The target is a TIGR03792 family protein from Rhodobacterales, possibly a single domain of it: MVIEHLTVRVPLSLQAAYLANDAAIWTATLAAQPGFISKETWRDAATPEMLHLIIRWASRDQWKAVPRATLEATESAFAAALGQSIPIQSCTDLDVLTPVA

The starting binder is a nanobody (VHH) of 123 residues: QVQLVETGGGLVQAGGSLRLSCVASGGVDSILDIGWFRQAPGKERDFVAGILLIVDKTYYQDSVKGRFTISRDNAKNTVYLQMNSLKPEDTAVYYCKAVLPDDDDPDETYDVWGRGTLVTVSS

In silico complex, binder last:
Amino acid sequence: MVIEHLTVRVPLSLQAAYLANDAAIWTATLAAQPGFISKETWRDAATPEMLHLIIRWASRDQWKAVPRATLEATESAFAAALGQSIPIQSCTDLDVLTPVA
Amino acid sequence: QVQLVETGGGLVQAGGSLRLSCVASGGVDSILDIGWFRQAPGKERDFVAGILLIVDKTYYQDSVKGRFTISRDNAKNTVYLQMNSLKPEDTAVYYCKAVLPDDDDPDETYDVWGRGTLVTVSS
Repeated sequence: MVIEHLTVRVPLSLQAAYLANDAAIWTATLAAQPGFISKETWRDAATPEMLHLIIRWASRDQWKAVPRATLEATESAFAAALGQSIPIQSCTDLDVLTPVA
Repeated sequence: QVQLVETGGGLVQAGGSLRLSCVASGGVDSILDIGWFRQAPGKERDFVAGILLIVDKTYYQDSVKGRFTISRDNAKNTVYLQMNSLKPEDTAVYYCKAVLPDDDDPDETYDVWGRGTLVTVSS
């Protein structure tokens, strides 16, 4: 299991619309992809405009196999619905470590 | 090449209804997203409603939710915009847009636009 960790800066007044459109468009698209497990959104306690998107994939190969055209079409729909484009500030690729018994 | 043709525009009284049609032809099976935009005089082209065909998900600009409905008829390669409770501020040229994967670079996309259909809502 691997983690795709994204950060985005979203003004507080926009966060409700961001979360609603993100769920309806981005999360719906990712949930249809092989290997998607879950997605959570965390607000940074020190910097409330910073959102952390935590996406769990069964494998890195399945995450990286999502067609790029799918990602671009999804982002175009999301930006249109939101009325603006919100750039990704960082993307971190993480392995999930399991303690050895 | 995909081509889009809009029809159904016209003059309507406030509170009335119109149904716009967007007929797609060409390589329509490759369309990833299709929807409607509008442009009022002197303004930028604004999103109205769309269908993300990847997951068959409809989505709307907040100002048209509950009044407008986007739908499709796959047998006719047609996308509809049912516009109810029309207001004078809905007056615009309405454009159909399709998003397709790039023929030369399947990792990229490009847009195809129709020529537009004028909707005028009188008070």

The site lay on two helical stretches of the target, Ala24 to Ala32 and Arg68 to Ala81, rich in alanine and threonine. The starting nanobody met it with Leu32 in CDR1, Phe47 in the framework, Leu52, Ile54, Lys57 and Tyr59 in CDR2, and Asp107 and Thr109 in CDR3. Numbering is sequential along each chain rather than by an antibody scheme.

Every structure and binding outcome here came from computation, not experiment. Each mutant was built from the best design so far, the incumbent, and compared with it.

## Mutant 1: Val55

The valine 55 to phenylalanine variant was predicted to bind far worse and was dropped. In the incumbent, this CDR2 valine grazed the target's Ala28, Thr29 and Ala32. With phenylalanine, the complex could not be modelled with confidence, perhaps because the ring was too bulky to fit so near the helix.

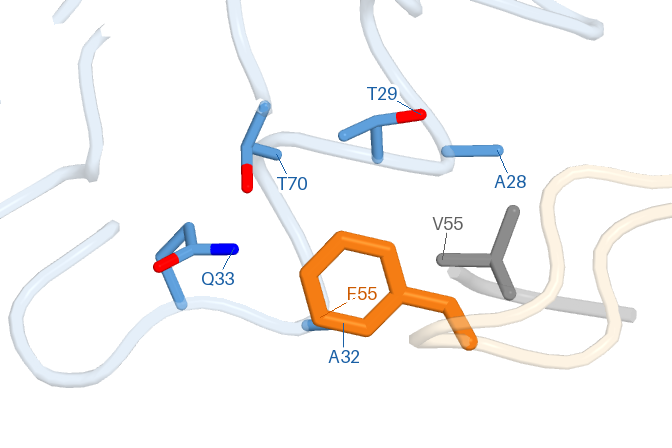
Valine 55 (gray) to phenylalanine (orange), with the target's Ala28, Thr29, Ala32, Gln33 and Thr70 (blue). Throughout, dashed lines are the polar contacts of just the one model drawn; only those that persist from model to model count as bonds in the text.

## Mutant 2: Val55

Changing valine 55 to proline brought the verdict of a large loss in predicted binding. No reliable arrangement of the two proteins emerged. Proline is about the size of valine, but it restricts the backbone and lacks an amide hydrogen, so it may have distorted the loop facing the target's Ala28 and Thr29.

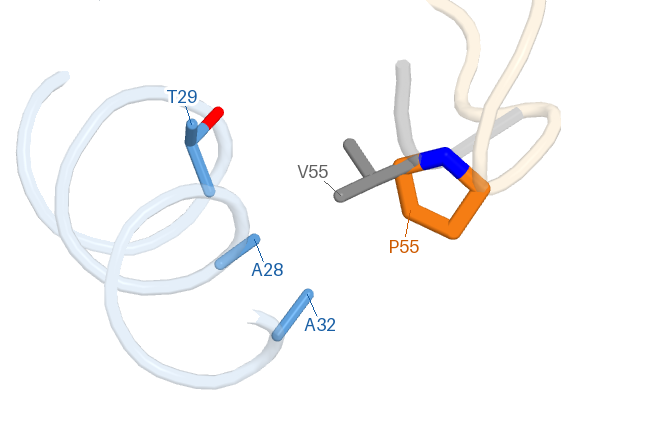
Valine 55 to proline, laid onto the earlier pose, with the target's Ala28, Thr29 and Ala32.

## Mutant 3: Pro106

After proline 106 to glutamate, the modelled interface was plausibly more stable, and this mutant became the incumbent. The CDR3 proline had brushed the target's Ala69, whereas the glutamate lay lightly against its Arg68. A negative charge near arginine, or a freer backbone, could have helped, although no salt bridge appeared.

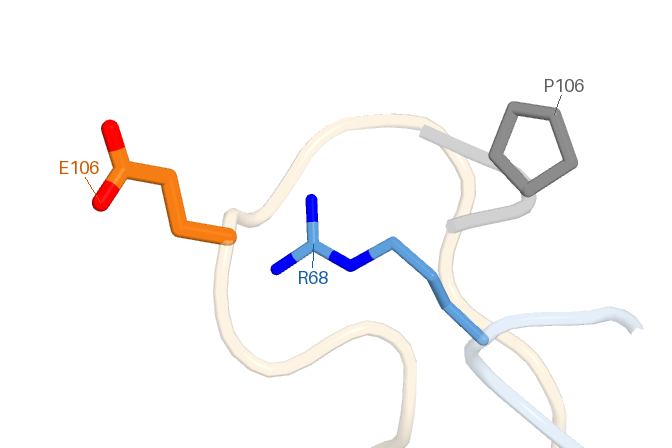
Proline 106 to glutamate beside the target's Arg68, with the old binder laid onto the new pose.

## Mutant 4: Val55 and Thr109

The variant combining valine 55 to isoleucine and threonine 109 to isoleucine was predicted to bind better and was kept. The binder's Ile55 rested on the target's Ala28 and Thr29, as valine had in the incumbent. Its Ile109 retained the contact with Ala69 and packed against Glu72, in place of threonine's hydrogen bonds to that residue. Both substitutions preserved a branch at the beta carbon while adding nonpolar surface, which may suit these methyl-rich helices. Their separate contributions were unknown.

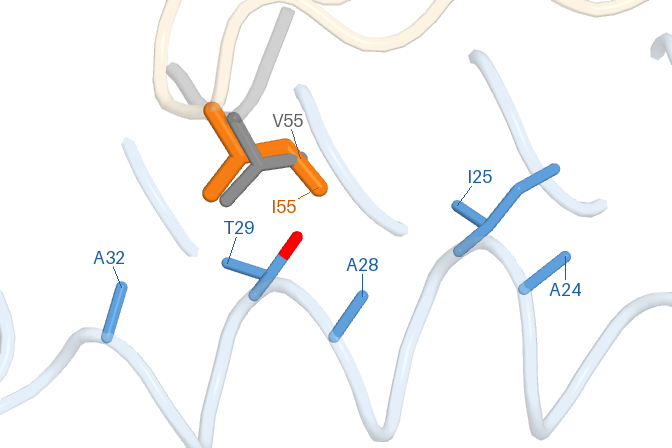
Valine 55 to isoleucine, with the target's Ala24, Ile25, Ala28, Thr29 and Ala32.

## Mutant 5: Tyr59 and Glu106

For tyrosine 59 to methionine together with glutamate 106 to methionine, the computed verdict was a large loss. The binder's Met59 still reached the target's Ile25, Ala77 and Ala81, position 106 skimmed Ala69 before and after, and the binder's Asp33 gained a contact with Ala73. The contacts therefore did not explain the result. Losing the rigid ring, the negative charge or both may have been responsible.

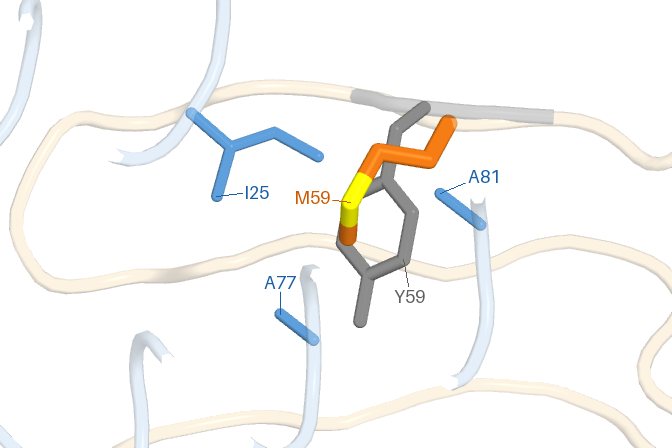
Tyrosine 59 to methionine, with the target's Ile25, Ala77 and Ala81.

## Mutant 6: Lys57

The predicted interface after lysine 57 to valine was about as stable as before, so the incumbent stood. The CDR2 lysine had lain against the target's Ala24, which the shorter valine only just reached. Neither that packing nor the positive charge seemed to contribute much.

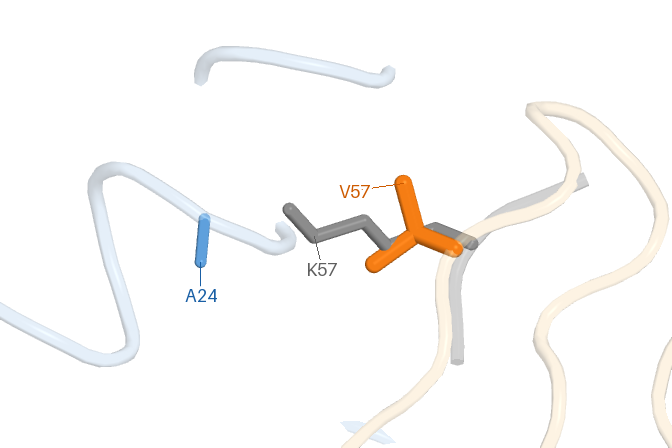
Lysine 57 to valine, with the target's Ala24.

## Mutant 7: Pro101

The proline 101 to valine variant showed neither gain nor loss in predicted binding and was not retained. This CDR3 position went from a glancing touch on the target's Ala69 to firmer packing. The closer fit may have been too small to matter, or offset by the loss of proline's rigidity.

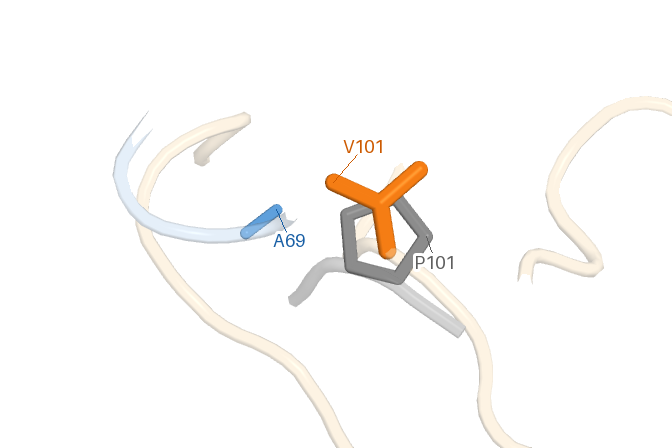
Proline 101 to valine, with the target's Ala69.

## Mutant 8: Ile54 and Lys97

Isoleucine 54 to leucine, paired with lysine 97 to glutamine, was judged a loss in computed binding. The binder's Leu54 packed on the target's Thr70 as isoleucine had, while its Gln97 gave up the lysine's faint contact with Ser76. Moving the side-chain branch at 54 or removing the charge at 97 could each have been costly, and the pair did not distinguish them.

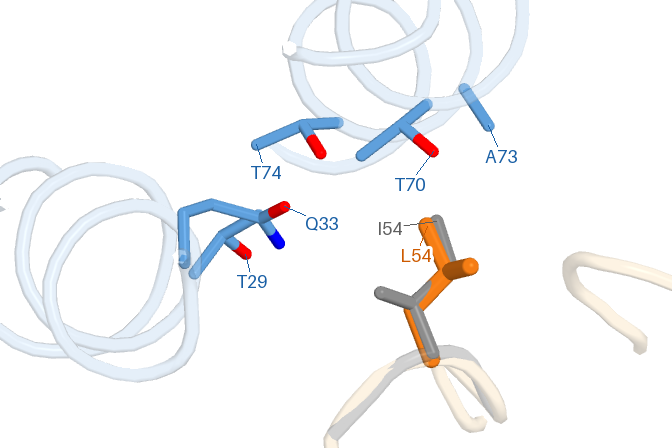
Isoleucine 54 to leucine, with the target's Thr29, Gln33, Thr70, Ala73 and Thr74.

## Mutant 9: Val99

After valine 99 to proline, the modelled interface was plausibly much less stable. The CDR3 valine's light touch on the target's Ala73 disappeared. Further along the loop, Ile109 lost its packing on the target's Ala69, and Asp107 formed a salt bridge with the target's Arg68. These distant changes suggested that proline had reshaped CDR3, at a cost the new salt bridge did not repay.

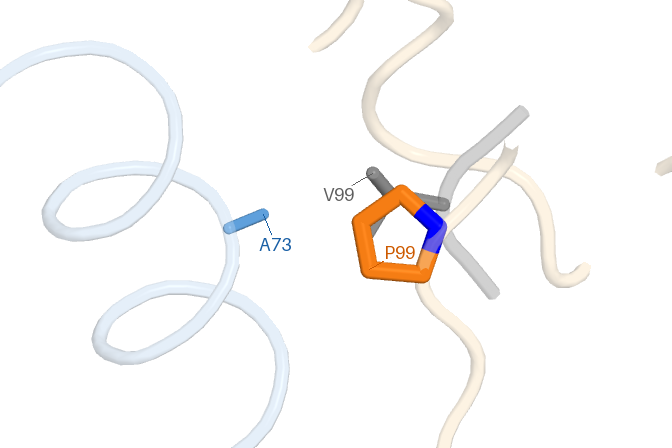
Valine 99 to proline, with the target's Ala73.

## Mutant 10: Pro101

The proline 101 to leucine variant was expected to bind worse and was discarded. Leucine, like proline, made only marginal contact with the target's Ala69, so the contacts offered no explanation. Since valine had been tolerated, the loop may simply have accommodated compact side chains more readily here.

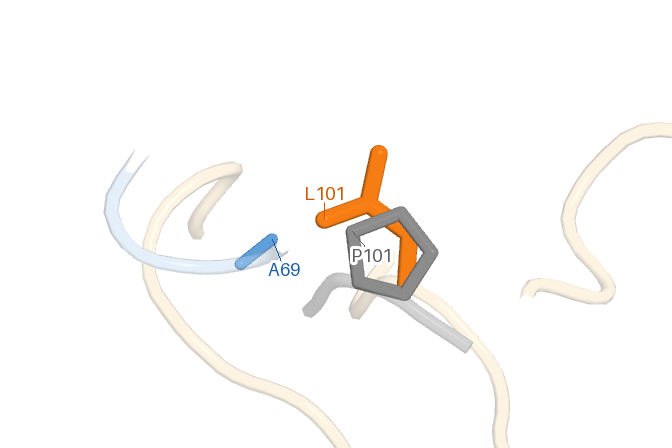
Proline 101 to leucine, with the target's Ala69.

## Mutant 11: Tyr59

The verdict on tyrosine 59 to tryptophan was a severe loss in predicted binding. The tyrosine had spanned both target helices, touching Ile25 on one and Ala77 and Ala81 on the other. Tryptophan yielded no dependable model of the complex. Aromatic character alone was apparently insufficient, and the larger indole may not have fitted.

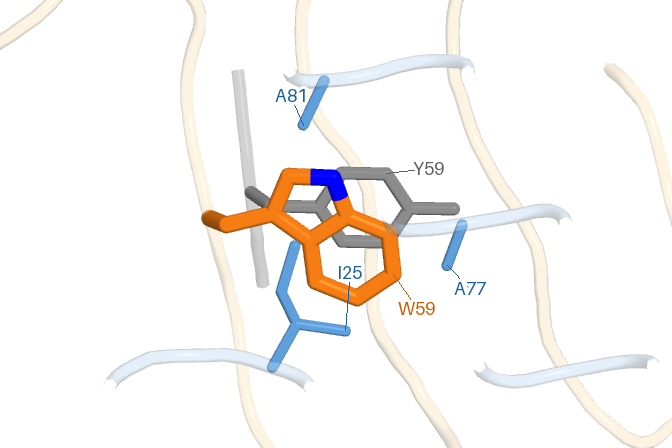
Tyrosine 59 to tryptophan, with the target's Ile25, Ala77 and Ala81.

## Mutant 12: Lys57

With lysine 57 to isoleucine, the computed interface was about as stable as the incumbent's, which remained in place. The contact moved from the target's Ala24 to its neighbour Ile25. Together with the valine result, this suggested a permissive position where a hydrophobic side chain earned little.

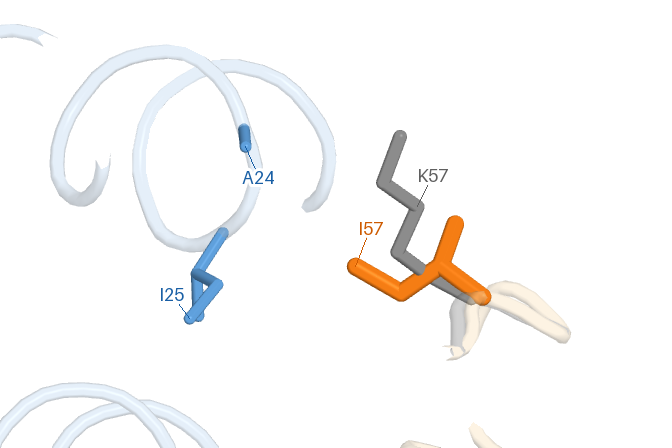
Lysine 57 to isoleucine, with the target's Ala24 and Ile25.

## Mutant 13: Leu52 and Ile54

The variant carrying leucine 52 to tyrosine and isoleucine 54 to leucine was predicted to bind worse and was set aside. The binder's Leu52 had packed on the target's Thr74. Tyr52 extended this to Ile25, Thr29, Ala73 and Ala77, and hydrogen-bonded to Thr74 and to the backbone of both Thr70 and Thr74. The binder's Leu54 stayed on Thr70.

Richer contacts thus did not ensure a better prediction. The ring may have crowded the interface, or the fault may have lain with Leu54, which had also been in the weaker mutant 8 but was never tested alone.

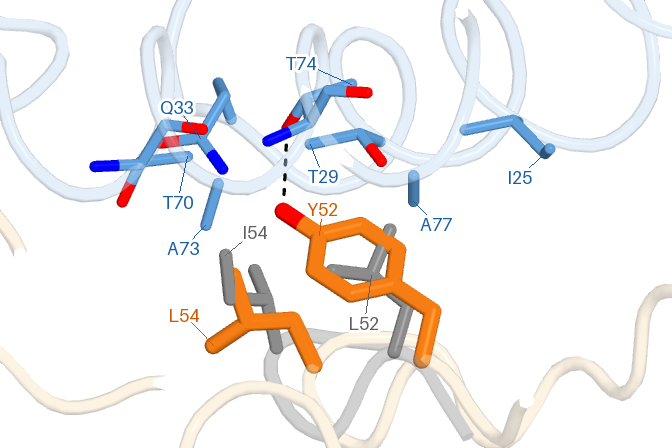
Leucine 52 to tyrosine and isoleucine 54 to leucine, with the target's Ile25, Thr29, Gln33, Thr70, Ala73, Thr74 and Ala77.

## Mutant 14: Asp29, Val99 and Asp107

Aspartate 29 to serine, valine 99 to isoleucine and aspartate 107 to asparagine together earned the verdict of a predicted gain, giving a new incumbent. The binder's position 29, in CDR1, had no lasting contact with the target in either form. Its Ile99 grazed the target's Ser76 as well as Ala73, and its Asn107 packed on Arg68 as aspartate had. The added reach at 99 or the removal of two negative charges may have helped, but no substitution could be credited individually.

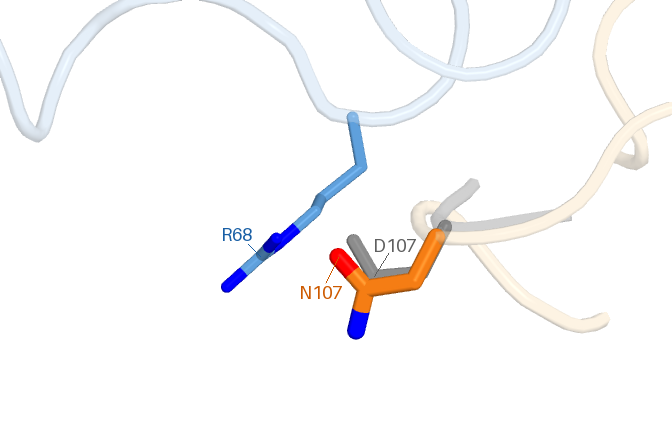
Aspartate 107 to asparagine, with the target's Arg68.

## Mutant 15: Leu32

The predicted interface after leucine 32 to asparagine was much less stable. The CDR1 leucine had sat firmly on the target's Ala69 and Ala73, whereas asparagine only skimmed these and Thr70. The binder's Ile109 also lost a backbone hydrogen bond to the target's Glu72, present in this incumbent. Alanine side chains offer an amide no hydrogen-bonding partner, so the substitution probably sacrificed hydrophobic packing for little return.

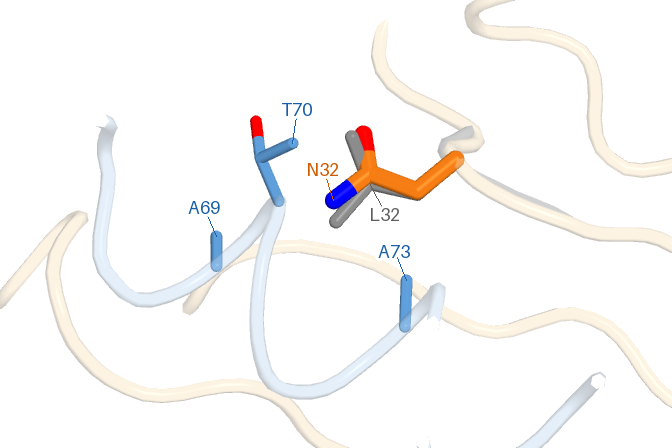
Leucine 32 to asparagine, with the target's Ala69, Thr70 and Ala73.

## Mutant 16: Tyr59

The tyrosine 59 to tryptophan variant, now built on the newer incumbent, was predicted to bind far worse and was dropped. Where tyrosine had packed on the target's Ile25, Ala77 and Ala81, tryptophan again left the binder without a credible placement. The intervening substitutions in CDR1 and CDR3 had apparently done nothing to accommodate the larger ring.

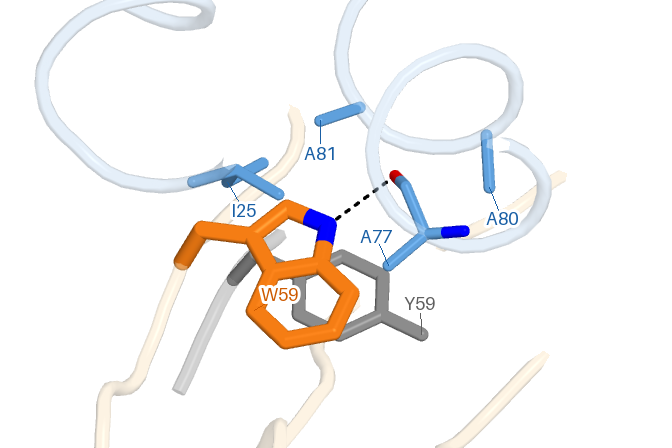
Tyrosine 59 to tryptophan, with the target's Ile25, Ala77, Ala80 and Ala81.

## Mutant 17: Ile109

For isoleucine 109 to valine the computed verdict was neutral, and isoleucine stayed. Valine preserved the packing on the target's Ala69 and Glu72, though not the backbone hydrogen bond to Glu72. Neither that bond nor isoleucine's extra carbon appeared essential.

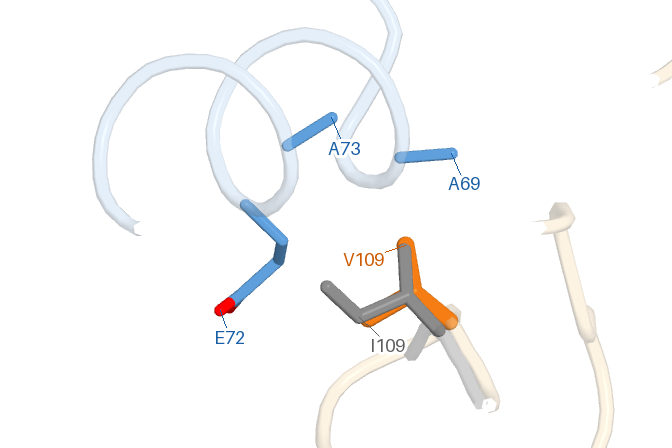
Isoleucine 109 to valine, with the target's Ala69, Glu72 and Ala73.

## Mutant 18: Leu52 and Tyr59

After leucine 52 to valine and tyrosine 59 to tryptophan, the interface was predicted to be far less stable. The incumbent's Leu52 had covered the target's Ala73, Thr74 and Ala77, beside Tyr59 on Ile25, Ala77 and Ala81. The mutant gave no trustworthy complex. Tryptophan alone had done the same, so this showed only that a smaller residue at 52 did not rescue it.

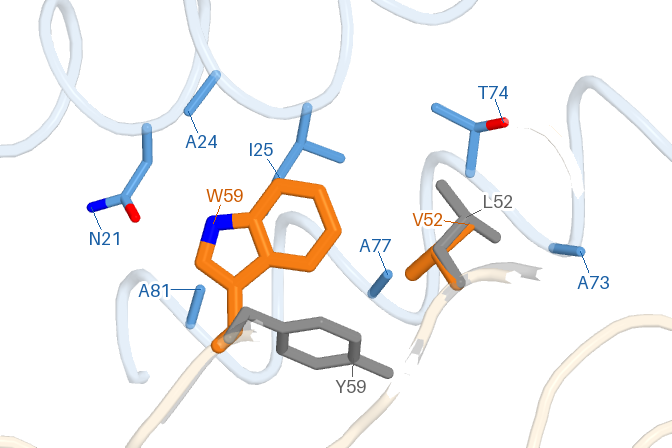
Leucine 52 to valine and tyrosine 59 to tryptophan, laid onto the earlier pose, with the target's Asn21, Ala24, Ile25, Ala73, Thr74, Ala77 and Ala81.

## The resulting design

The best design overall was mutant 14: QVQLVETGGGLVQAGGSLRLSCVASGGVSSILDIGWFRQAPGKERDFVAGILLIIDKTYYQDSVKGRFTISRDNAKNTVYLQMNSLKPEDTAVYYCKAILPDDDDENEIYDVWGRGTLVTVSS

It carried Glu106 from mutant 3, Ile55 and Ile109 from mutant 4, and Ser29, Ile99 and Asn107 from mutant 14. Its predicted binding was far better than that of the starting nanobody, and its interface was modelled with confidence.

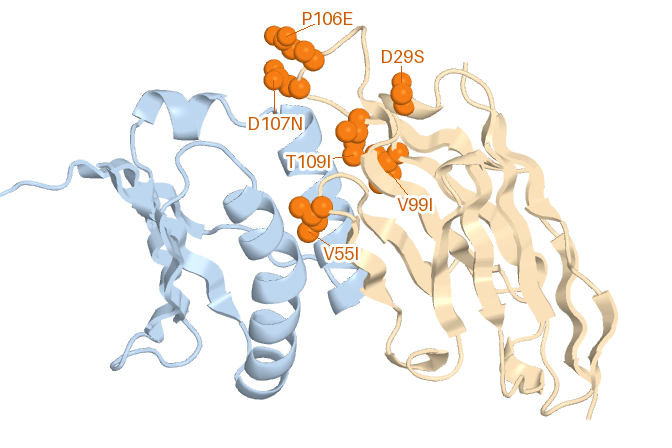
The final complex, with the target in pale blue, the binder in pale orange and the side chains that differ from the start as orange spheres.

## What the target wants

The predictions favored closely fitted, largely nonpolar side chains against the target's helices. The clearest preferences were for the binder's Leu32 on Ala69 and Ala73, and its Tyr59 across Ile25, Ala77 and Ala81. Binder position 55 suited a beta-branched aliphatic residue against Ala28 and Thr29, and position 109 accepted isoleucine or valine against Ala69 and Glu72.

The binder's Leu52 on Ala73, Thr74 and Ala77, Ile54 on Thr70, and Phe47 on Ala80 completed the nonpolar surface, although none was varied alone. Near the target's Arg68, the predictions favored a polar stretch of CDR3, with glutamate preferred to proline at 106 and neutral asparagine acceptable at 107. Position 57 accepted lysine, valine or isoleucine about equally.

In the binder, the predictions argued against phenylalanine at 55, tryptophan at 59, proline at 55 or 99, asparagine at 32 and leucine at 101. Leucine at 54, tyrosine at 52 and methionine at 59 were also suspect, but only on the evidence of paired substitutions. Throughout, a well-matched size and an undisturbed loop appeared to matter more than additional contacts.